The target is a DUF6922 domain-containing protein from Carboxydocella.

Target sequence: MLPVELHQFFWEYDVQTLDQTAHWFQIIERILEYGDLEANRWLYRTYTREQIAEVVRNSRNISRRTAILWQNLLGIPKEEVVCLNTSCQRNDISFLSN

Starting minibinder: DELEKLFDFMEENFSPSLRKIVFNLMSDISYYFKDKKQKEKIIESALSYFKKFVSDEEELEKVSEFIKLVVKFLENQ

Structure prediction before any mutation:
Amino acid sequence: MLPVELHQFFWEYDVQTLDQTAHWFQIIERILEYGDLEANRWLYRTYTREQIAEVVRNSRNISRRTAILWQNLLGIPKEEVVCLNTSCQRNDISFLSN
Amino acid sequence: DELEKLFDFMEENFSPSLRKIVFNLMSDISYYFKDKKQKEKIIESALSYFKKFVSDEEELEKVSEFIKLVVKFLENQ
């Protein structure tokens, strides 16, 4: 089970069903996008660089800002990052703020 | 590694409330750092922005050092 201090970032999930190993992609996505310093330190120490990089490259659920940060921090070529080459959650904002 | 050193610097030199602000500053620097080779302007703008939150000269010196570390890290990527 995830450390209790991380549960605040998973409001859409039943955190008791989240498994650090099985759900690594979803967990990494959420912490990259919504995590504070301590959460991101935990992320960096818990998962391999390759796992984090795969999420940065392939997630469509992180903002362009988050993708740029982590692409830079991990040294990932920009052309490999989906959110920097296609529409992302932040770049597809509605013109009508409902 | 070099990223752990950035995390260490923030944890060792800033209060919990400042760490949140400083972490967001790192994201801002990274966002604007793209292909523009304007590191001095980015450093100056980031520090000027942070002066709105801190007036203590010792803390400002630590923020200045951190900004330079972030820029140096990004240059080497």

All structures and binding outcomes here are computed predictions, not measurements.

## Candidate 1: position 7

The binder's Phe7, in helix 1, rests against the target's Leu37, Arg41 and Tyr44. What is the expected outcome of methionine in its place?

Binding is probably unchanged, and the starting sequence remains the working design. Met7 reaches the same residues, suggesting that a flexible hydrophobic chain can stand in for the ring.

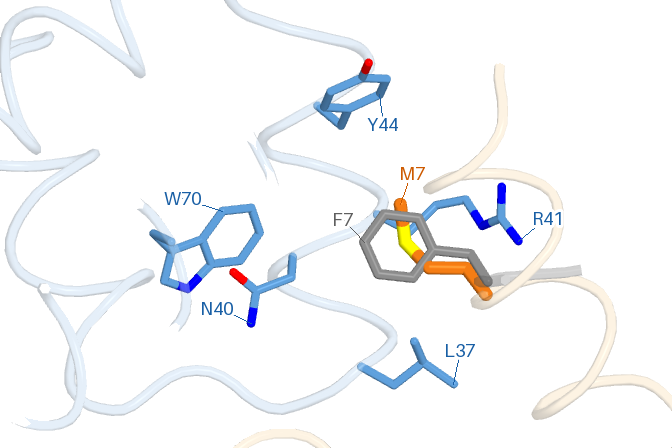
Methionine in place of Phe7, with the old side chain gray, the new one orange, and the target's Leu37, Arg41, Tyr44 and Trp70 blue. Only one of the repeated predictions is pictured each time, with dashes for its possible hydrogen bonds; some don't hold up in repeat predictions, and the text doesn't count them.

## Candidate 2: position 8

The binder's Asp8 forms a salt bridge with the target's Arg41. Is leucine in its place likely to reinforce the interaction?

No, it likely undermines it, so Asp8 stays. Leu8 only grazes Arg41, and the loss of charge pairing is the probable cost.

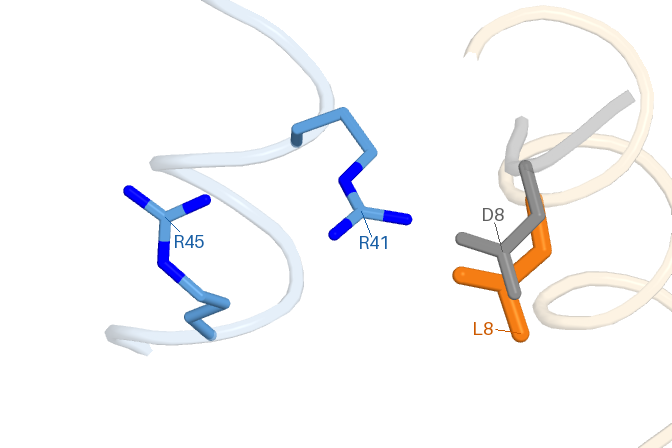
Leucine in place of Asp8, with the target's Arg41 and Arg45.

## Candidate 3: position 30

In binder helix 2, Ser30 touches the target's Leu69 and hydrogen-bonds to Asn72. Is tyrosine in its place favourable or unfavourable for binding?

Unfavourable, by prediction, so serine is kept. Tyr30 lies against the target's Leu69, Asn72 and Leu73 but loses the hydrogen bonding. A small polar residue seems to suit this spot better than a bulky ring.

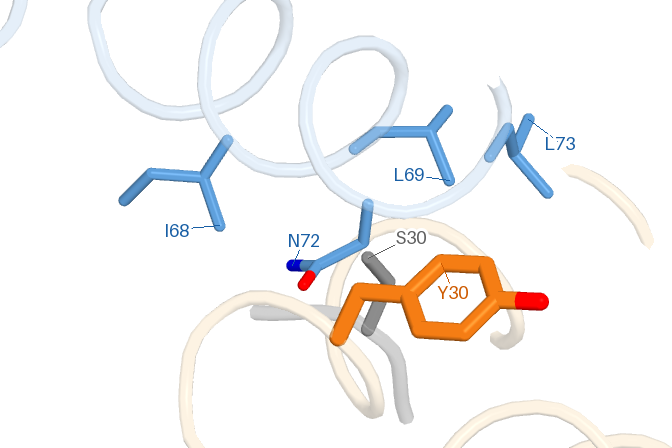
Tyrosine in place of Ser30, with the target's Leu69, Asn72 and Leu73.

## Candidate 4: position 63

Val63, in binder helix 4, has no lasting contact with the target. With alanine in its place, is it true or false that binding is less tight?

False; it is predicted to be tighter, and this becomes the working design. Ala63 does not engage the target either. Elsewhere, the binder's Glu11 settles against the target's Arg41 and its Ser30 loses a backbone hydrogen bond to Asn72, but these shifts offer no clear explanation.

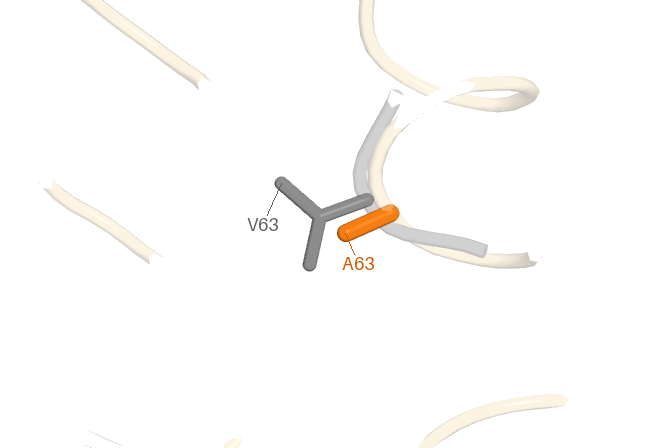
Alanine in place of Val63, with no target residue near enough to draw.

## Candidate 5: position 10

The binder's Met10, in helix 1, leans on the target's Leu37. Which way does binding move with glutamine in its place?

Downward: modelled binding deteriorates, and methionine stays. Gln10 still meets Leu37, but a polar amide is presumably a poorer match for that hydrophobic side chain.

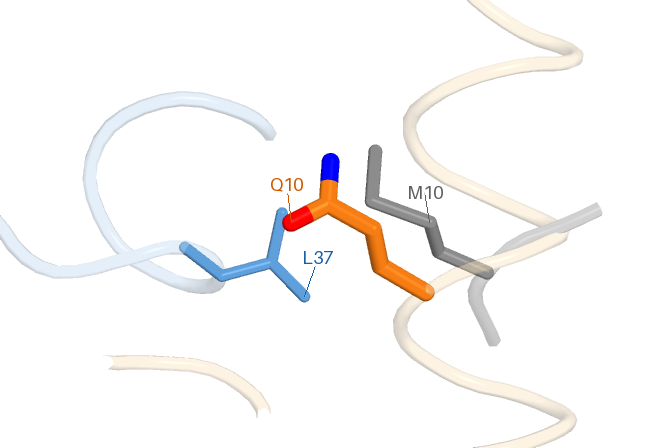
Glutamine in place of Met10, with the target's Leu37.

## Candidate 6: position 3

Leu3, early in binder helix 1, touches the target's Tyr44, Trp70 and Leu73. With isoleucine in its place, does the binder hold on more tightly?

The prediction says yes, and Ile3 joins Ala63 in the working design. Ile3 keeps Tyr44 and Leu73 but gives up Trp70. The binder's Phe7 now reaches the target's Trp70 and Asn40, and its Met26 meets Leu69. Branching closer to the backbone may let these neighbours seat better.

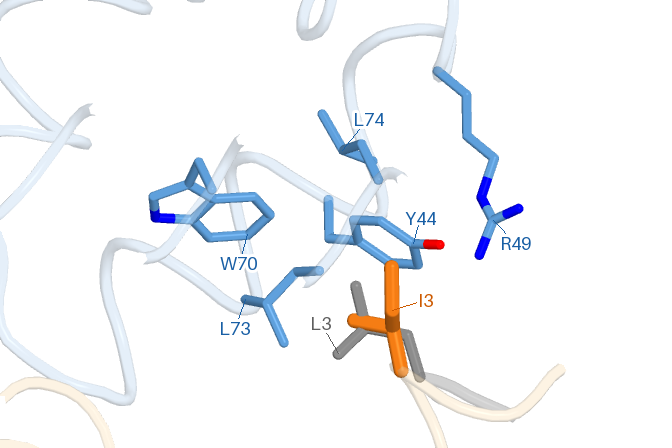
Isoleucine in place of Leu3, with the target's Tyr44, Trp70 and Leu73.

## Candidate 7: position 74

Leu74, in binder helix 4, sits against the target's Asn72. What outcome is expected from phenylalanine in its place?

Probably unchanged binding, so leucine remains. Phe74 touches the target's Leu73 as well as Asn72, but the larger ring appears to add little.

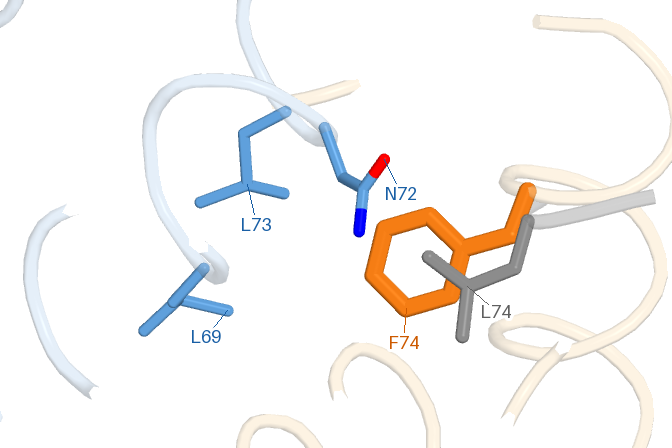
Phenylalanine in place of Leu74, with the target's Asn72 and Leu73.

## Candidate 8: position 1

At the binder's tip, Asp1 touches and hydrogen-bonds to the target's Tyr44 and pairs with Arg49. Is leucine in its place likely to strengthen the interaction?

No, it likely leaves it as is, and Asp1 is retained. Leu1 makes no stable target contact. However, the binder's Glu4 takes over the salt bridge to Arg49 and its Ile3 reaches the target's Leu74, which may compensate.

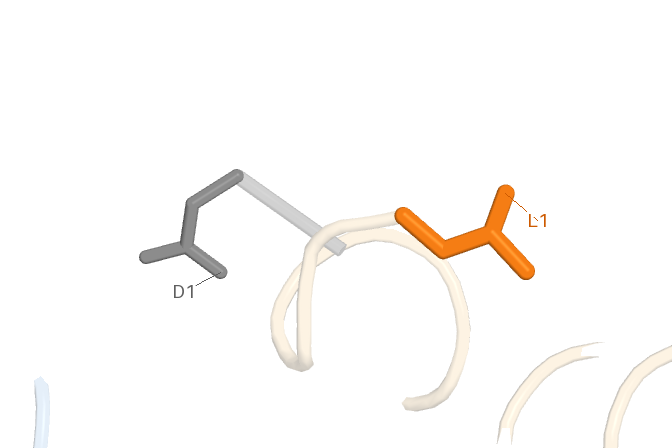
Leucine in place of Asp1, with the old binder laid onto the new pose and no target residue near enough to draw.

## Candidate 9: position 6

Leu6, in binder helix 1, only brushes the target's Leu73. Is asparagine in its place favourable or unfavourable?

It is predicted to be unfavourable and is not adopted. Asn6 has no consistent target contact. So little is lost at the interface that the cause may lie within the binder, since asparagine is more polar than leucine and a poorer helix former.

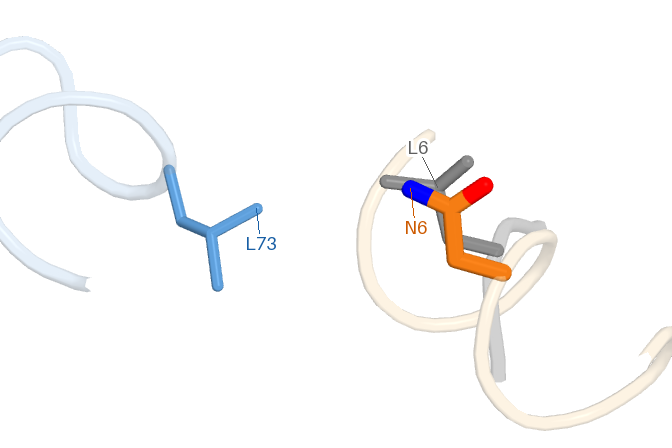
Asparagine in place of Leu6, with the target's Leu73.

## Candidate 10: position 28

Asp28, in binder helix 2, makes a salt bridge with the target's Arg65. True or false: does leucine in its place weaken binding?

False; computed binding is roughly equal, and aspartate stays. Leu28 nestles against the target's Arg65 and Leu96, so nonpolar contact may offset the missing charge pair.

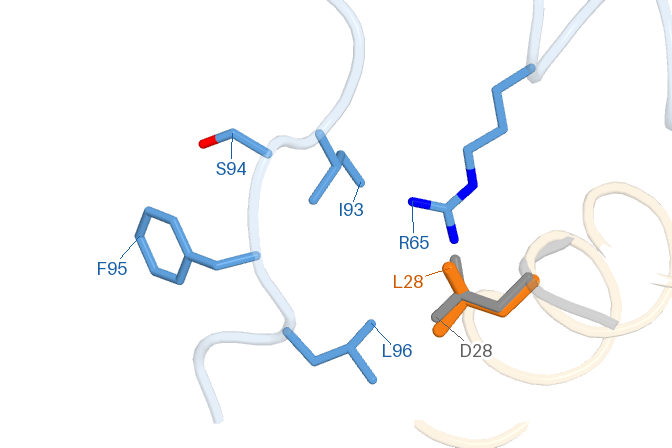
Leucine in place of Asp28, with the target's Arg65, Phe95 and Leu96.

## Candidate 11: position 20

Lys20, in binder helix 2, keeps no regular contact with the target. In which direction, if any, does glutamine in its place shift binding?

Upward: predicted binding improves, and the working design now carries Ile3, Gln20 and Ala63. Gln20 lies against the target's Asp36 and hydrogen-bonds to the backbone of Leu37. Its amide seems well placed to anchor the binder where a target loop runs into a helix.

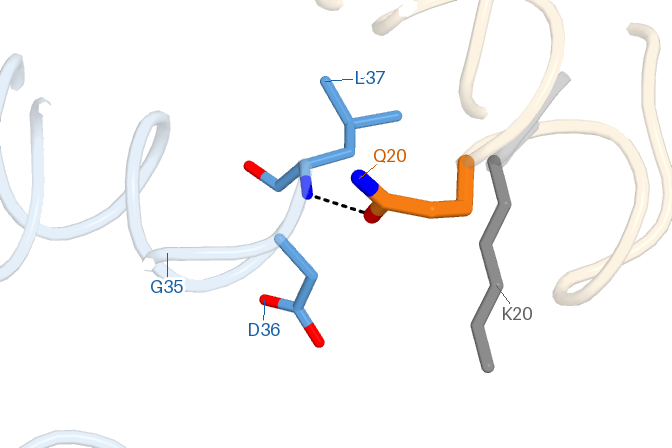
Glutamine in place of Lys20, with the target's Gly35, Asp36 and Leu37.

## Candidate 12: position 10

The binder's Met10 still rests on the target's Leu37. Does leucine in its place give a tighter hold?

Seemingly not; the predicted grip loosens sharply, and Met10 is kept. Leu10 also touches Leu37, so that contact does not explain the drop. Since glutamine fared poorly too, the position may need methionine's combination of nonpolar character and a long, unbranched shape.

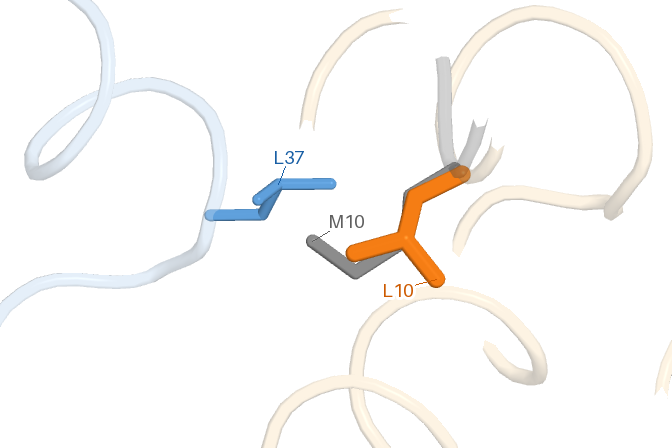
Leucine in place of Met10, with the target's Leu37.

## Candidate 13: position 19

Arg19, in binder helix 2, touches the target's Leu37 and forms a salt bridge with Glu38. What is expected from glycine in its place?

Probably about the same binding, so the working design stands. Gly19 scarcely reaches Leu37 and cannot pair with Glu38, which suggests that this salt bridge contributes little.

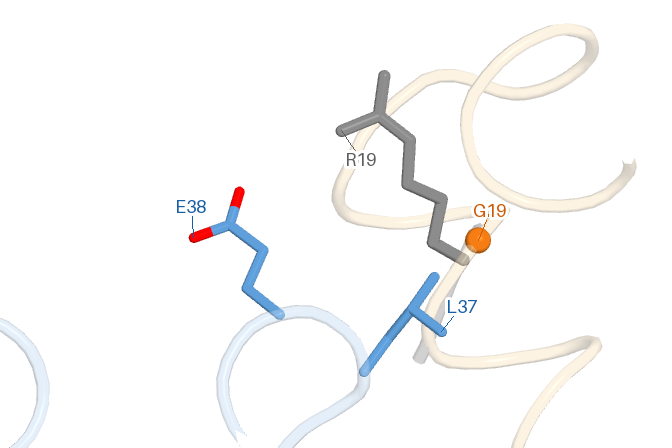
Glycine in place of Arg19, with the target's Leu37 and Glu38.

## Candidate 14: position 3

The binder's Ile3 sits against the target's Tyr44 and Leu73. Is methionine in its place likely to reinforce the interaction?

No, it likely undermines it severely, and isoleucine stays. Met3 reaches the target's Trp70, as leucine did, while the binder's Phe7 loses that contact. Both side chains may take up room that Phe7 uses better. The binder's Asn24 and Leu25 also slip off the target's Phe95 and Leu96.

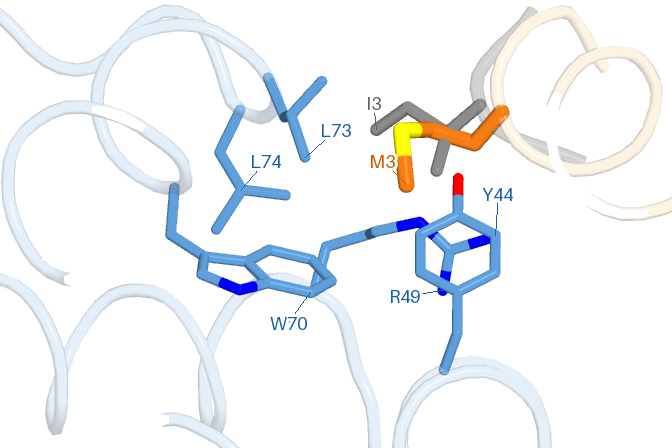
Methionine in place of Ile3, with the target's Tyr44, Trp70 and Leu73.

## Candidate 15: position 49

Tyr49, in binder helix 3, touches the target's Phe95. Is lysine in its place favourable or unfavourable?

Neither; it looks neutral in the prediction, and tyrosine remains. Lys49 does not engage the target, and binder helix 2 loses some contact with the target's Ser94, Phe95 and Leu96. That loop appears to be a secondary part of the site.

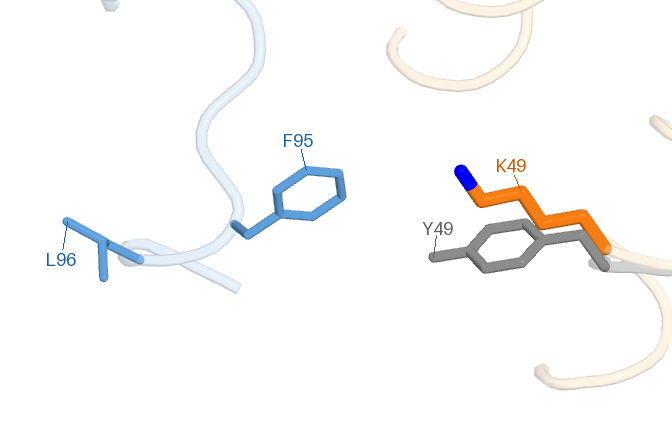
Lysine in place of Tyr49, with the target's Phe95 and Leu96.

## Candidate 16: position 1

The binder's Asp1 still engages the target's Tyr44 and Arg49. True or false: does serine in its place make binding less tight?

True, it is predicted to bind less tightly, so Asp1 stays. Ser1 keeps the hydrogen bond to Tyr44 but loses the packing and the salt bridge. Unlike in the leucine candidate, the binder's Glu4 does not pick up Arg49, which may account for the difference.

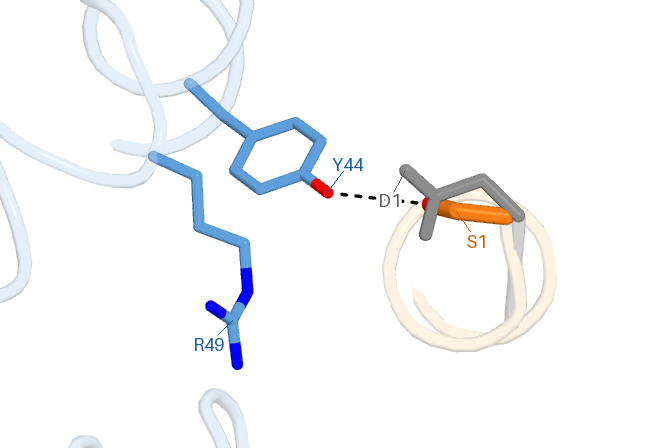
Serine in place of Asp1, with the target's Tyr44 and Arg49.

## Candidate 17: position 23

Phe23, in binder helix 2, presses against the target's Asp36, Leu37 and Asn40. Which way does binding go with methionine in its place?

Steeply downward in the model, so phenylalanine is retained. Met23 only skims Leu37 and Asn40, and the binder's Gln20 loses its hold on Asp36 and the Leu37 backbone. The broad ring probably both fills this spot and helps position Gln20.

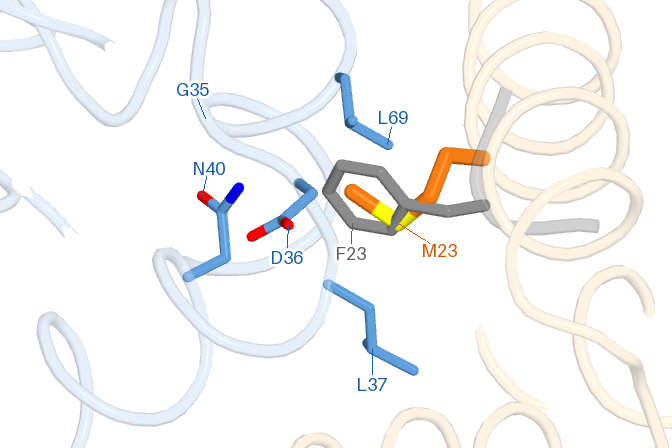
Methionine in place of Phe23, with the target's Asp36, Leu37 and Asn40.

## Candidate 18: position 26

Met26, in binder helix 2, lies on the target's Leu69. Does aspartate in its place tighten the hold?

Seemingly not; the computed grip is much looser, and the mutation is dropped. Asp26 hardly reaches Leu69, and the binder's Ser30 loses its hydrogen bond to the target's Asn72. A short, charged side chain is probably ill suited to this hydrophobic surface.

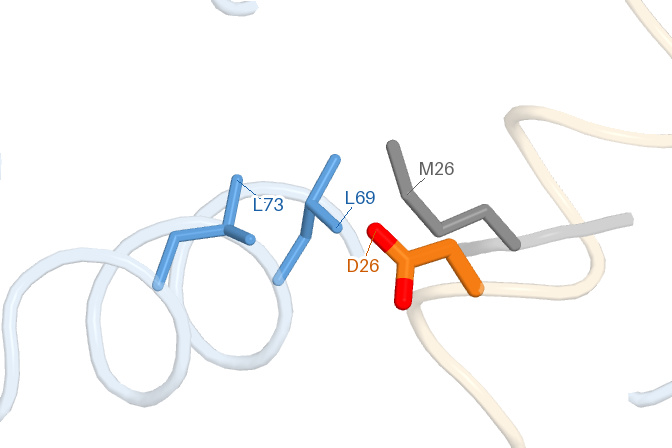
Aspartate in place of Met26, with the target's Leu69 and Leu73.

## What the target wants

The best design overall is candidate 11, with isoleucine in place of Leu3, glutamine in place of Lys20 and alanine in place of Val63. It is predicted to bind far better than the starting design, with a confidently modelled interface.

Final sequence: DEIEKLFDFMEENFSPSLRQIVFNLMSDISYYFKDKKQKEKIIESALSYFKKFVSDEEELEKASEFIKLVVKFLENQ

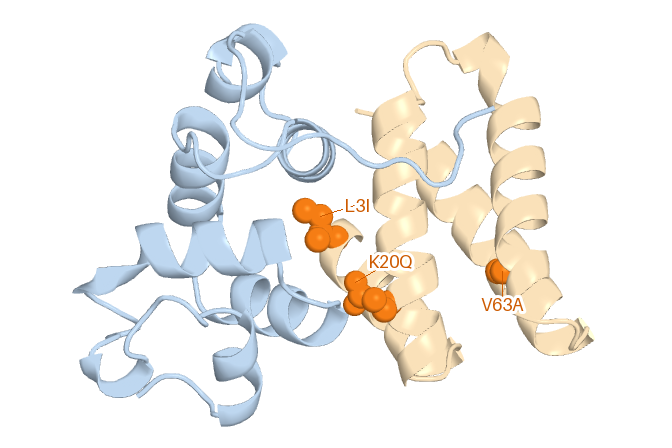
The final complex, with the target pale blue, the binder pale orange and the side chains that differ from the start as orange spheres.

The predictions favor an interface carried by binder helices 1 and 2, with closely fitted hydrophobic side chains. Ile3 meets the target's Tyr44 and Leu73, Met10 and Phe23 cover its Leu37, and Met26 covers its Leu69. Binder position 7 accepts phenylalanine or, in the starting design, methionine. Leu6 and Ala63 are also favored, perhaps through effects within the binder.

Among polar contacts, the predictions favor an acid at binder position 8 for the target's Arg41, an acid at 1 or 4 for Arg49, glutamine at 20 for the Leu37 backbone, and a small hydrogen-bonding residue at 30 for Asn72. Binder positions 19, 28, 49 and 74 tolerate the mutations tried.

The predictions argue against polar or charged replacements at binder positions 6, 10 and 26, and against a bulky ring at 30. Hydrophobicity alone is not enough either: methionine at 3 or 23 and leucine at 10 are all expected to weaken binding greatly.